Mutating a nanobody against a NinB family protein

The target is a NinB family protein from Alcaligenaceae: MQRYPLNHRTRQRAHRDIDAAPDGHLFMPPAEPTASDATKRKMWAMLGDIARQKLWPVNGTPRRLKDKQWKDIFTAALSQESLTAEGLYGGEVLLGEHTSGMSQRKMGDLIELMYAWGANNGVVWSEKIDVPEWVR

The starting nanobody, numbered sequentially along its chain, is: QVKLQESGGGLVQPGESLTLSCAVSVRLSEFNSVGWYRQAPGKQREMVASIISEIFTIYLDSVKGRFTVSRDNTKNTVKLQMNSLKPEDTAIYYCNARKTEGGRRERYWGQGTQVTVSS

Modelled complex:
């Protein structure tokens, strides 16, 4: 099996190879890159900012949640899918998503969701002040 | 090179509608979010509407139910339908696109389009 990097010089070759391949061959689409350590640190810093500044209703009572619990809330919202399990003695337990293998794209989406939610909820971010948005 | 160009602003009376459009020079799928911000005189720029992950929409509370953001991936355009306009909606409206890569937030802005709702 010959492999070659996909770039602007090989893209036409890749099209020809696909067109020539007989039916029944496997196609392996490229894997999405995983989130960088810098992106993961940014995500956790933002979750920490939320955890320090906001309460969340738990069984109708506002409670302070930890950054990992806020992660579960935001990942569930982003997927638009609520994954719950029955508790050991009844009730429901929210099953959040792990972020250790999360793609760079998905973690970027999560970060933008936190920015947008924080803007509506008065969160002050600890990250460095960016240049004015209109300048870029 | 990413370019954003807004159109559709203007002067309207309260209760009227406007549609803003933003032409984007690259595929919208390159961004984590696209949307609209506004800045009224003497105020900070604020998010009006954002589309995150292509389908998840967030609105400023004061525009919910009146404004609708949408995107057309074929035409590379982002639109803001603004209904039931109020004098408080008077502002310069900016198209915005964002992506986060390597812990950095890359942001792209249009030049802005004026919306004026006269009393």
């Amino acid at each position: 099996m010959q492999r070659y990097p996909l770039n602007h010089r090989t893209r036409q070759r890749a099209h020809r190879d696909i067109d020539a391949a007989p039916d029944g061959h496997l196609f392996m689409p490229p894997a999405e890159p995983t989130a960088s350590d810098a992106t993961k640190r940014k995500m956790w810093a933002m979750l920490g900012d939320i955890a320090r500044q906001k309460l969340w209703p738990v069984n109708g009572t506002p409670r302070r949640l930890k950054d990992k619990q806020w992660k579960d809330i935001f990942t569930a919202a982003l997927s638009q899918e609520s994954l719950t399990a029955e508790g050991l003695y009844g009730g429901e337990v929210l099953l959040g998503e792990h972020t250790s293998g999360m793609s760079q794209r998905k973690m970027g989406d999560l970060i933008e969701l936190m920015y947008a939610w924080g803007a509506n909820n008065g969160v002050v971010w600890s990250e460095k002040i960016d240049v004015p948005e209109w300048v870029r | 090179q990413v370019k954003l160009q807004e159109s559709g602003g203007g002067l309207v009376q309260p209760g009227e509608s406007l549609t803003l459009s933003c032409a984007v020079s690259v595929r919208l799928s390159e961004f984590n979010s696209v949307g609209w911000y506004r800045q009224a005189p003497g105020k900070q720029r604020e998010m009006v509407a954002s589309i995150i992950s292509e389908i998840f929409t967030i609105y400023l509370d004061s525009v919910k139910g009146r404004f609708t953001v949408s995107r057309d991936n074929t035409k590379n355009t982002v639109k803001l339908q603004m209904n039931s306009l109020k004098p408080e909606d008077t502002a310069i409206y900016y198209c915005n696109a964002r992506k986060t890569e390597g812990g950095r937030r890359e942001r792209y802005w249009g030049q802005g389009t004026q919306v004026t709702v006269s009393s």

All structures and binding effects described here are computed predictions, not measurements.

The first variant makes two mutations in the nanobody's CDR3, Gly102→Asn and Arg107→Gln. Gly102 only grazes target Ser36, Ala38, Thr39 and Gln104, while Arg107 lies near target Arg136. Predicted binding is greatly improved, and this becomes the parent for further mutation. Asn102 hydrogen-bonds to target Ser36, and Gln107 removes a close pairing of positive charges. Either could explain the gain.

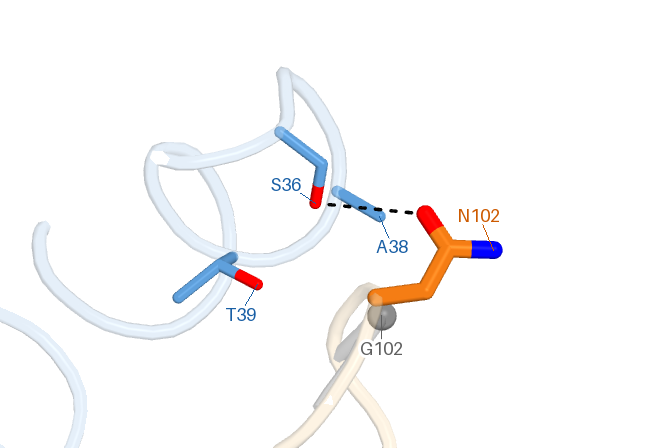
Gly102→Asn beside target Ser36, Ala38 and Thr39, with the old residue gray, the new orange and the target's blue. Here and below, any dashes link polar atoms that lie close in one sampled model; some don't hold up in repeat predictions, and the text doesn't count them.

In CDR2, Ser53→Ile and Ile55→Val replace a serine hydrogen-bonded to target Asp109 and an isoleucine that brushes target Gln80. This variant ranks lower. Ile53 rests against target Leu78 and Asp109, and Val55 against Gln80. Putting a bulky hydrocarbon beside the carboxylate probably costs more than the packing returns.

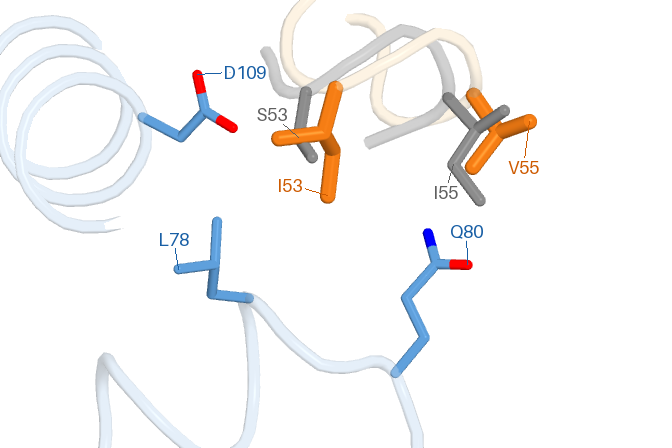
Ser53→Ile and Ile55→Val with target Leu78, Gln80 and Asp109.

Next, Ile55→Val accompanies Phe31→Leu and Asn32→Val in CDR1. Phe31 lightly contacts target Arg105, while Asn32 hydrogen-bonds to that residue's backbone and to target Asp109. The result is a far poorer predicted binder. It cannot be placed reliably on the target, so contacts offer no explanation, though valine's inability to make Asn32's side-chain bonds is a plausible cause.

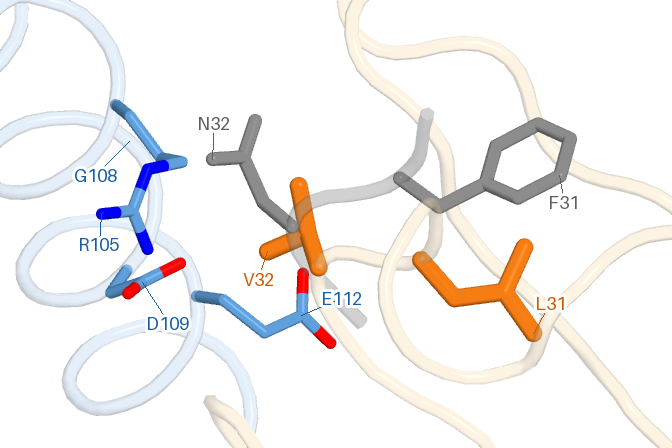
Asn32→Val and Phe31→Leu with target Arg105, Gly108, Asp109 and Glu112.

The nanobody's own Arg105, in CDR3, forms a salt bridge with target Glu112 and leans on target Tyr115. With Arg105→Ser, the modelled interface improves, giving a new parent. Serine keeps the Tyr115 contact, and the backbone of framework Met47 gains a hydrogen bond to target Asn120. Binder Arg98 now pairs with Glu112, so a second arginine there may have been a competitor.

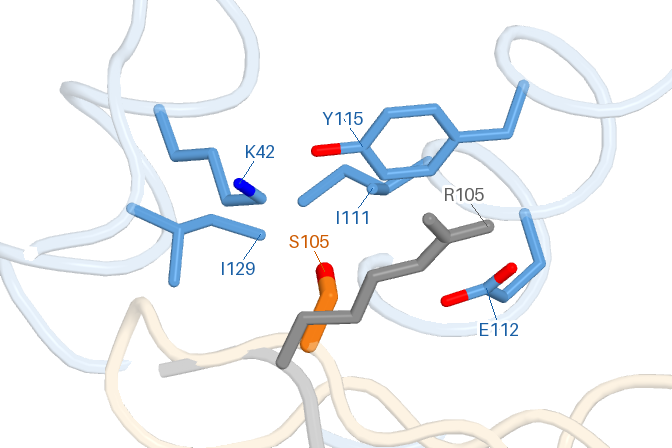
Binder Arg105→Ser near target Glu112 and Tyr115.

Arg98→Lys and Asn102→Ser alter that remaining arginine, which also touches target Tyr115, and the asparagine, whose backbone now bonds to target Thr39. Predicted binding is sharply reduced. Lys98 touches target Glu112 without a salt bridge, and Ser102 merely skims the surface. CDR3 seems less well anchored, but the two effects cannot be separated.

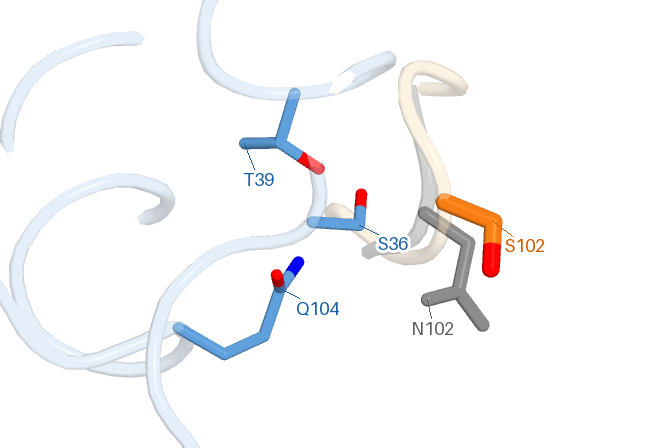
Asn102→Ser with target Ser36, Thr39 and Gln104.

Phe31→Asp comes with Phe56→Met in CDR2. The Phe31 backbone bonds to target Arg105, and Phe56 lies against target Ala77 and Leu113. The variant ranks much lower. Met56 preserves those contacts and adds target Leu78, but binder residues 29, 31 and 32 lose their hydrogen bonds to target Arg105, suggesting that the aspartate unsettles CDR1.

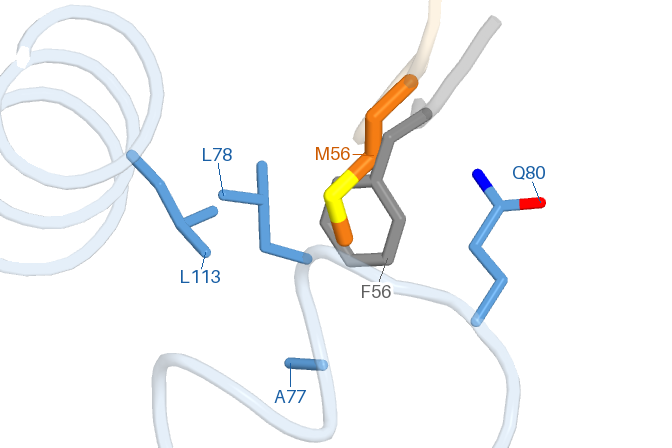
Phe56→Met among target Ala77, Leu78, Gln80 and Leu113.

Ser29→Asp, at a CDR1 residue whose backbone bonds to target Arg105, joins two reversions, Asn102→Gly and Ser105→Arg, at residues contacting target Thr39 and Tyr115. The modelled interface deteriorates markedly. Asp29 keeps its bond, but Gly102 lets go of Thr39, and binder Arg105 takes the salt bridge with target Glu112 from Arg98. This fits competition between the arginines, although any of the mutations could contribute.

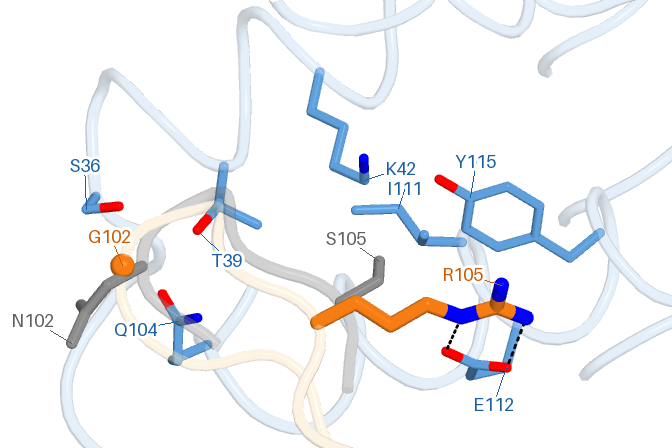
Ser105→Arg and Asn102→Gly near target Ser36, Thr39, Glu112 and Tyr115.

Phe56→Pro removes the ring lying on target Ala77 and Leu113, while Gly103→Ala adds a methyl where the CDR3 backbone bonds to target Thr39. Predicted binding is essentially unchanged, and the parent stays. Ala103 keeps the bond and reaches target Ala38. Pro56 contacts little, but binder Ile55 settles against target Leu78 and Leu113, perhaps standing in for the ring.

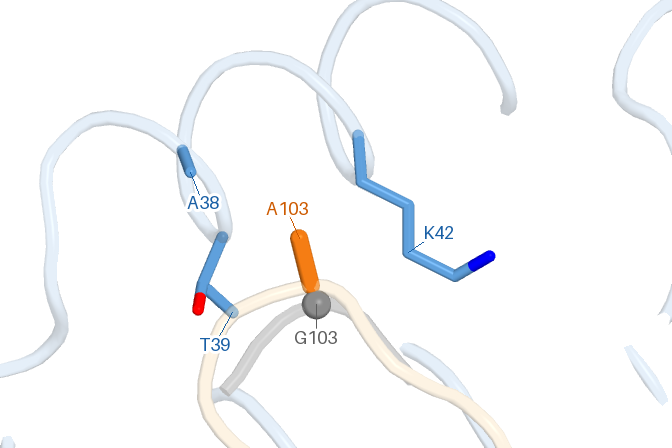
Gly103→Ala beside target Ala38, Thr39 and Lys42.

Another variant combines Ser53→Gly, Arg98→Asn and Glu101→Leu, replacing polar partners of target Asp109, Glu112 and Gln104, respectively. It ranks higher and becomes the parent. The old hydrogen bonds and salt bridge go, though Asn98 and Leu101 still touch their partners. Meanwhile, the backbone of binder Thr100 bonds to Gln104, and binder Ser105 bonds to Glu112. CDR3 may be seating better, but no single mutation can take the credit.

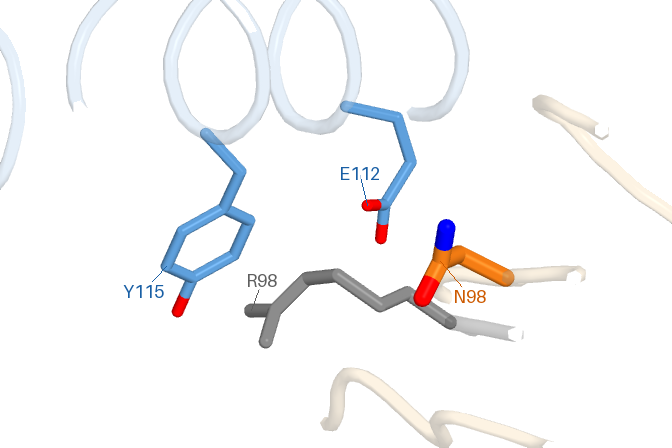
Arg98→Asn with target Glu112 and Tyr115.

Phe56→Leu, Lys99→Ile and Ser105→Arg follow. Phe56 covers target Ala77, Gln80 and Leu113, Lys99 in CDR3 grazes target Glu112, and Ser105 hydrogen-bonds to that glutamate. The variant ranks about level with the parent and is not kept. Leu56 retains Gln80 and Leu113, Ile99 makes no lasting contact, and binder Arg105 regains its salt bridge. Arginine may be more tolerable here now that Arg98 is gone.

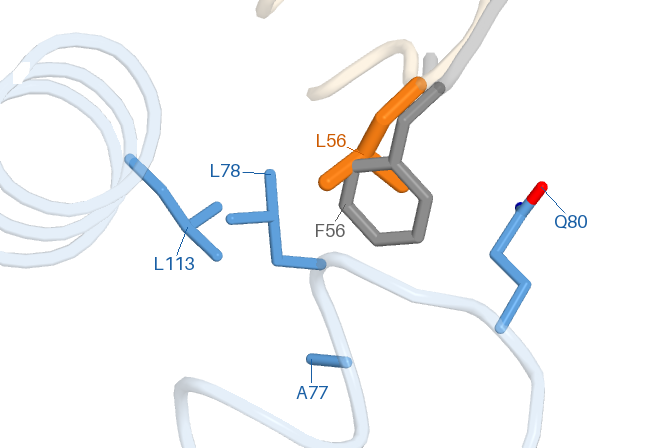
Phe56→Leu among target Ala77, Leu78, Gln80 and Leu113.

Asn32→Ser shortens a side chain nestled against target Gly108, Asp109 and Glu112, and Lys99→Tyr replaces the lysine at the fringe of Glu112. Together they are predicted to impair binding. Ser32 still bonds to Asp109 but loses Gly108 and the backbone of target Arg105, possibly for lack of reach. Tyr99 brushes target His8 and Arg9, and other new contacts in that region evidently fail to compensate.

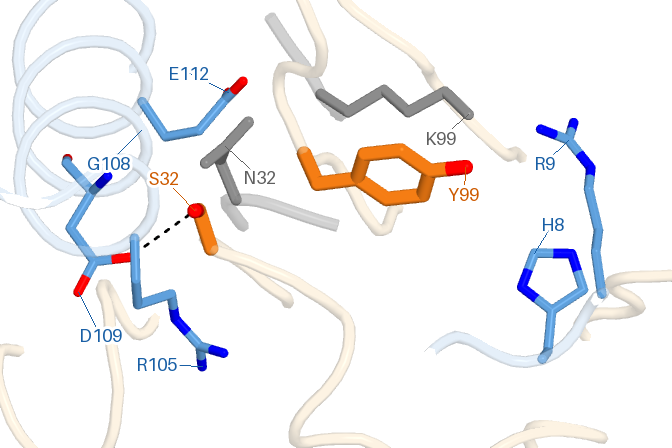
Asn32→Ser and Lys99→Tyr with target His8, Arg9, Arg105, Asp109 and Glu112.

Arg27→Lys changes a CDR1 residue with no stable target contact, and Gly53→Pro one that just reaches target Asp109. This is a poorer predicted binder. Lys27 stays unengaged and Pro53 only skirts target Arg105 and Asp109, so the contacts explain little. Proline may restrict the CDR2 backbone unfavorably.

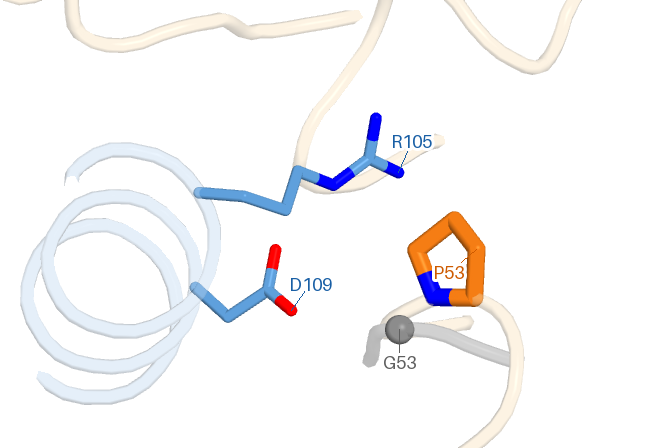
Gly53→Pro near target Arg105 and Asp109.

Ile58→Asp, alone, changes a CDR2 side chain seated on target Leu113 and Ala116. Predicted binding is greatly reduced. Asp58 has only glancing contact with target Ala116 and Asn120, and backbone hydrogen bonds from binder Ser29, Phe31 and Met47 disappear. A carboxylate is costly to strip of water, and this nonpolar patch presumably offers nothing in return.

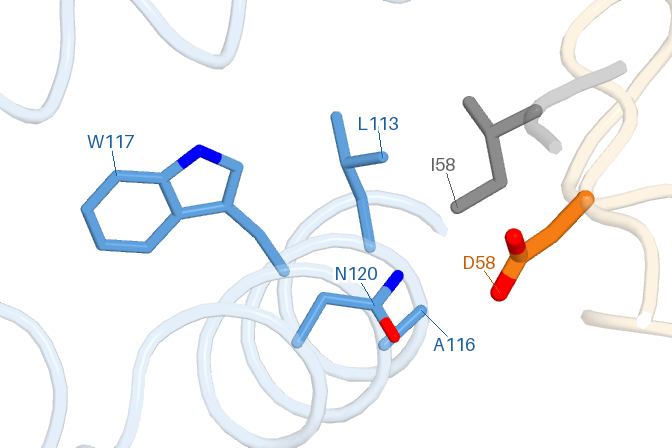
Ile58→Asp with target Leu113, Ala116, Trp117 and Asn120.

Phe31→Tyr is paired with Leu101→Lys. Phe31 meets target Arg105 through its backbone, and Leu101 lies along target Gln104. Predicted binding is about the same, so the parent is retained. Tyr31 keeps the backbone bond, while Lys101 only brushes target Thr39 and Gln104. An aromatic ring at 31 may suffice to support CDR1, and the packing at 101 looks dispensable.

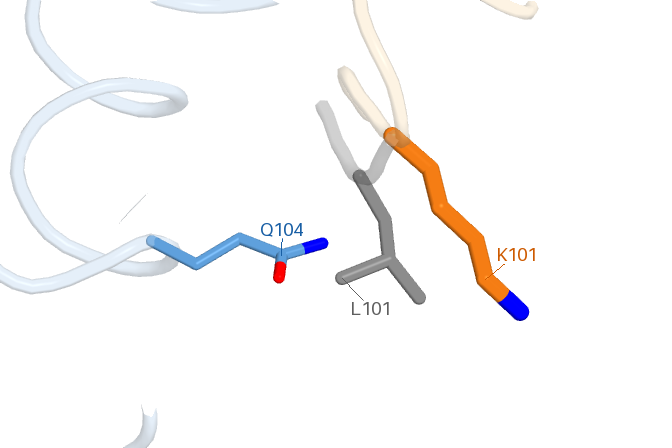
Leu101→Lys beside target Gln104.

Arg27→Tyr, Gly53→Tyr and Gly103→Asn span all three CDRs. Arg27 has no regular partner, Gly53 sits by target Asp109, and the Gly103 backbone bonds to target Thr39. The variant ranks far lower. There is no dependable model of its complex, so crowding where the glycines were is only a guess.

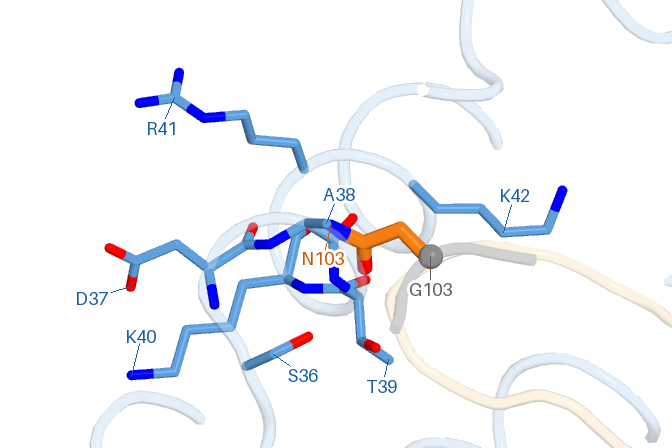
Gly103→Asn, laid onto the parent's pose, beside target Ser36 through Lys42.

Asn32→Asp and Leu101→Val replace the amide bonded to target Arg105 and Asp109 and the leucine against target Gln104. The modelled interface deteriorates severely. Asp32 loses those hydrogen bonds and puts negative charge beside target Asp109 and Glu112, while Val101 makes no consistent contact. Since position 101 tolerates lysine, repulsion at 32 is the likelier cause.

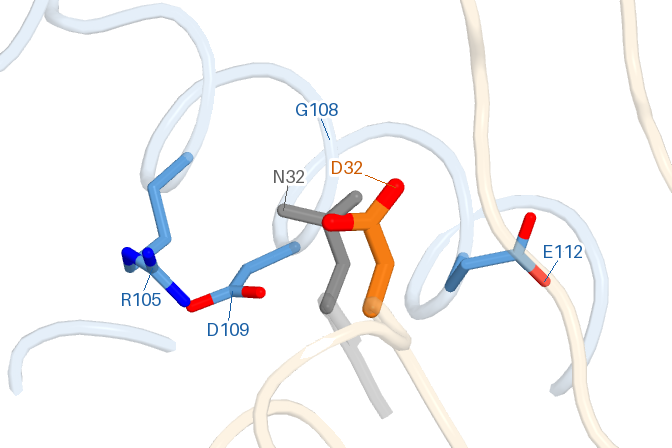
Asn32→Asp with target Arg105, Gly108, Asp109 and Glu112.

The best design carries Ser53→Gly, Arg98→Asn, Glu101→Leu, Gly102→Asn, Arg105→Ser and Arg107→Gln. It ranks far higher than the start, and its interface is modelled with confidence. Its sequence is: QVKLQESGGGLVQPGESLTLSCAVSVRLSEFNSVGWYRQAPGKQREMVASIIGEIFTIYLDSVKGRFTVSRDNTKNTVKLQMNSLKPEDTAIYYCNANKTLNGRSEQYWGQGTQVTVSS

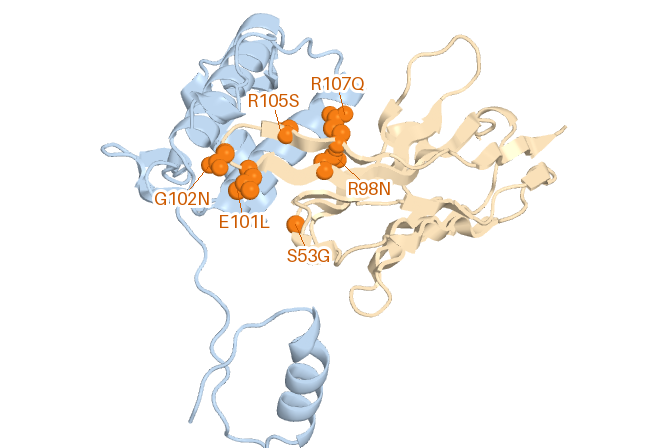
The final complex, with the target pale blue, the nanobody pale orange and the mutated side chains as orange spheres.

The predictions favor a binder that follows the target helix from Gln104 to Asn120, meeting its acidic Asp109 and Glu112 with neutral polar side chains: Asn32, Asn98, Thr100 and Ser105. A salt bridge to Glu112 appears unnecessary. The nonpolar patch around target Leu78, Leu113 and Ala116 suits hydrophobic residues at binder positions 52, 56 and especially 58, with some latitude at 56. Backbone hydrogen bonds complete the interface, from binder Ser29 and an aromatic residue 31 to target Arg105, from Asn102 and a small residue 103 to target Thr39, and from Met47 to target Asn120.

The predictions argue against aspartate at binder position 58. Less directly, because those mutations come in combinations, they also disfavor replacing Asn32 or Asn102, aspartate at 31, bulky or rigid residues at 53, arginines competing for target Glu112, and positive charge beside target Arg136.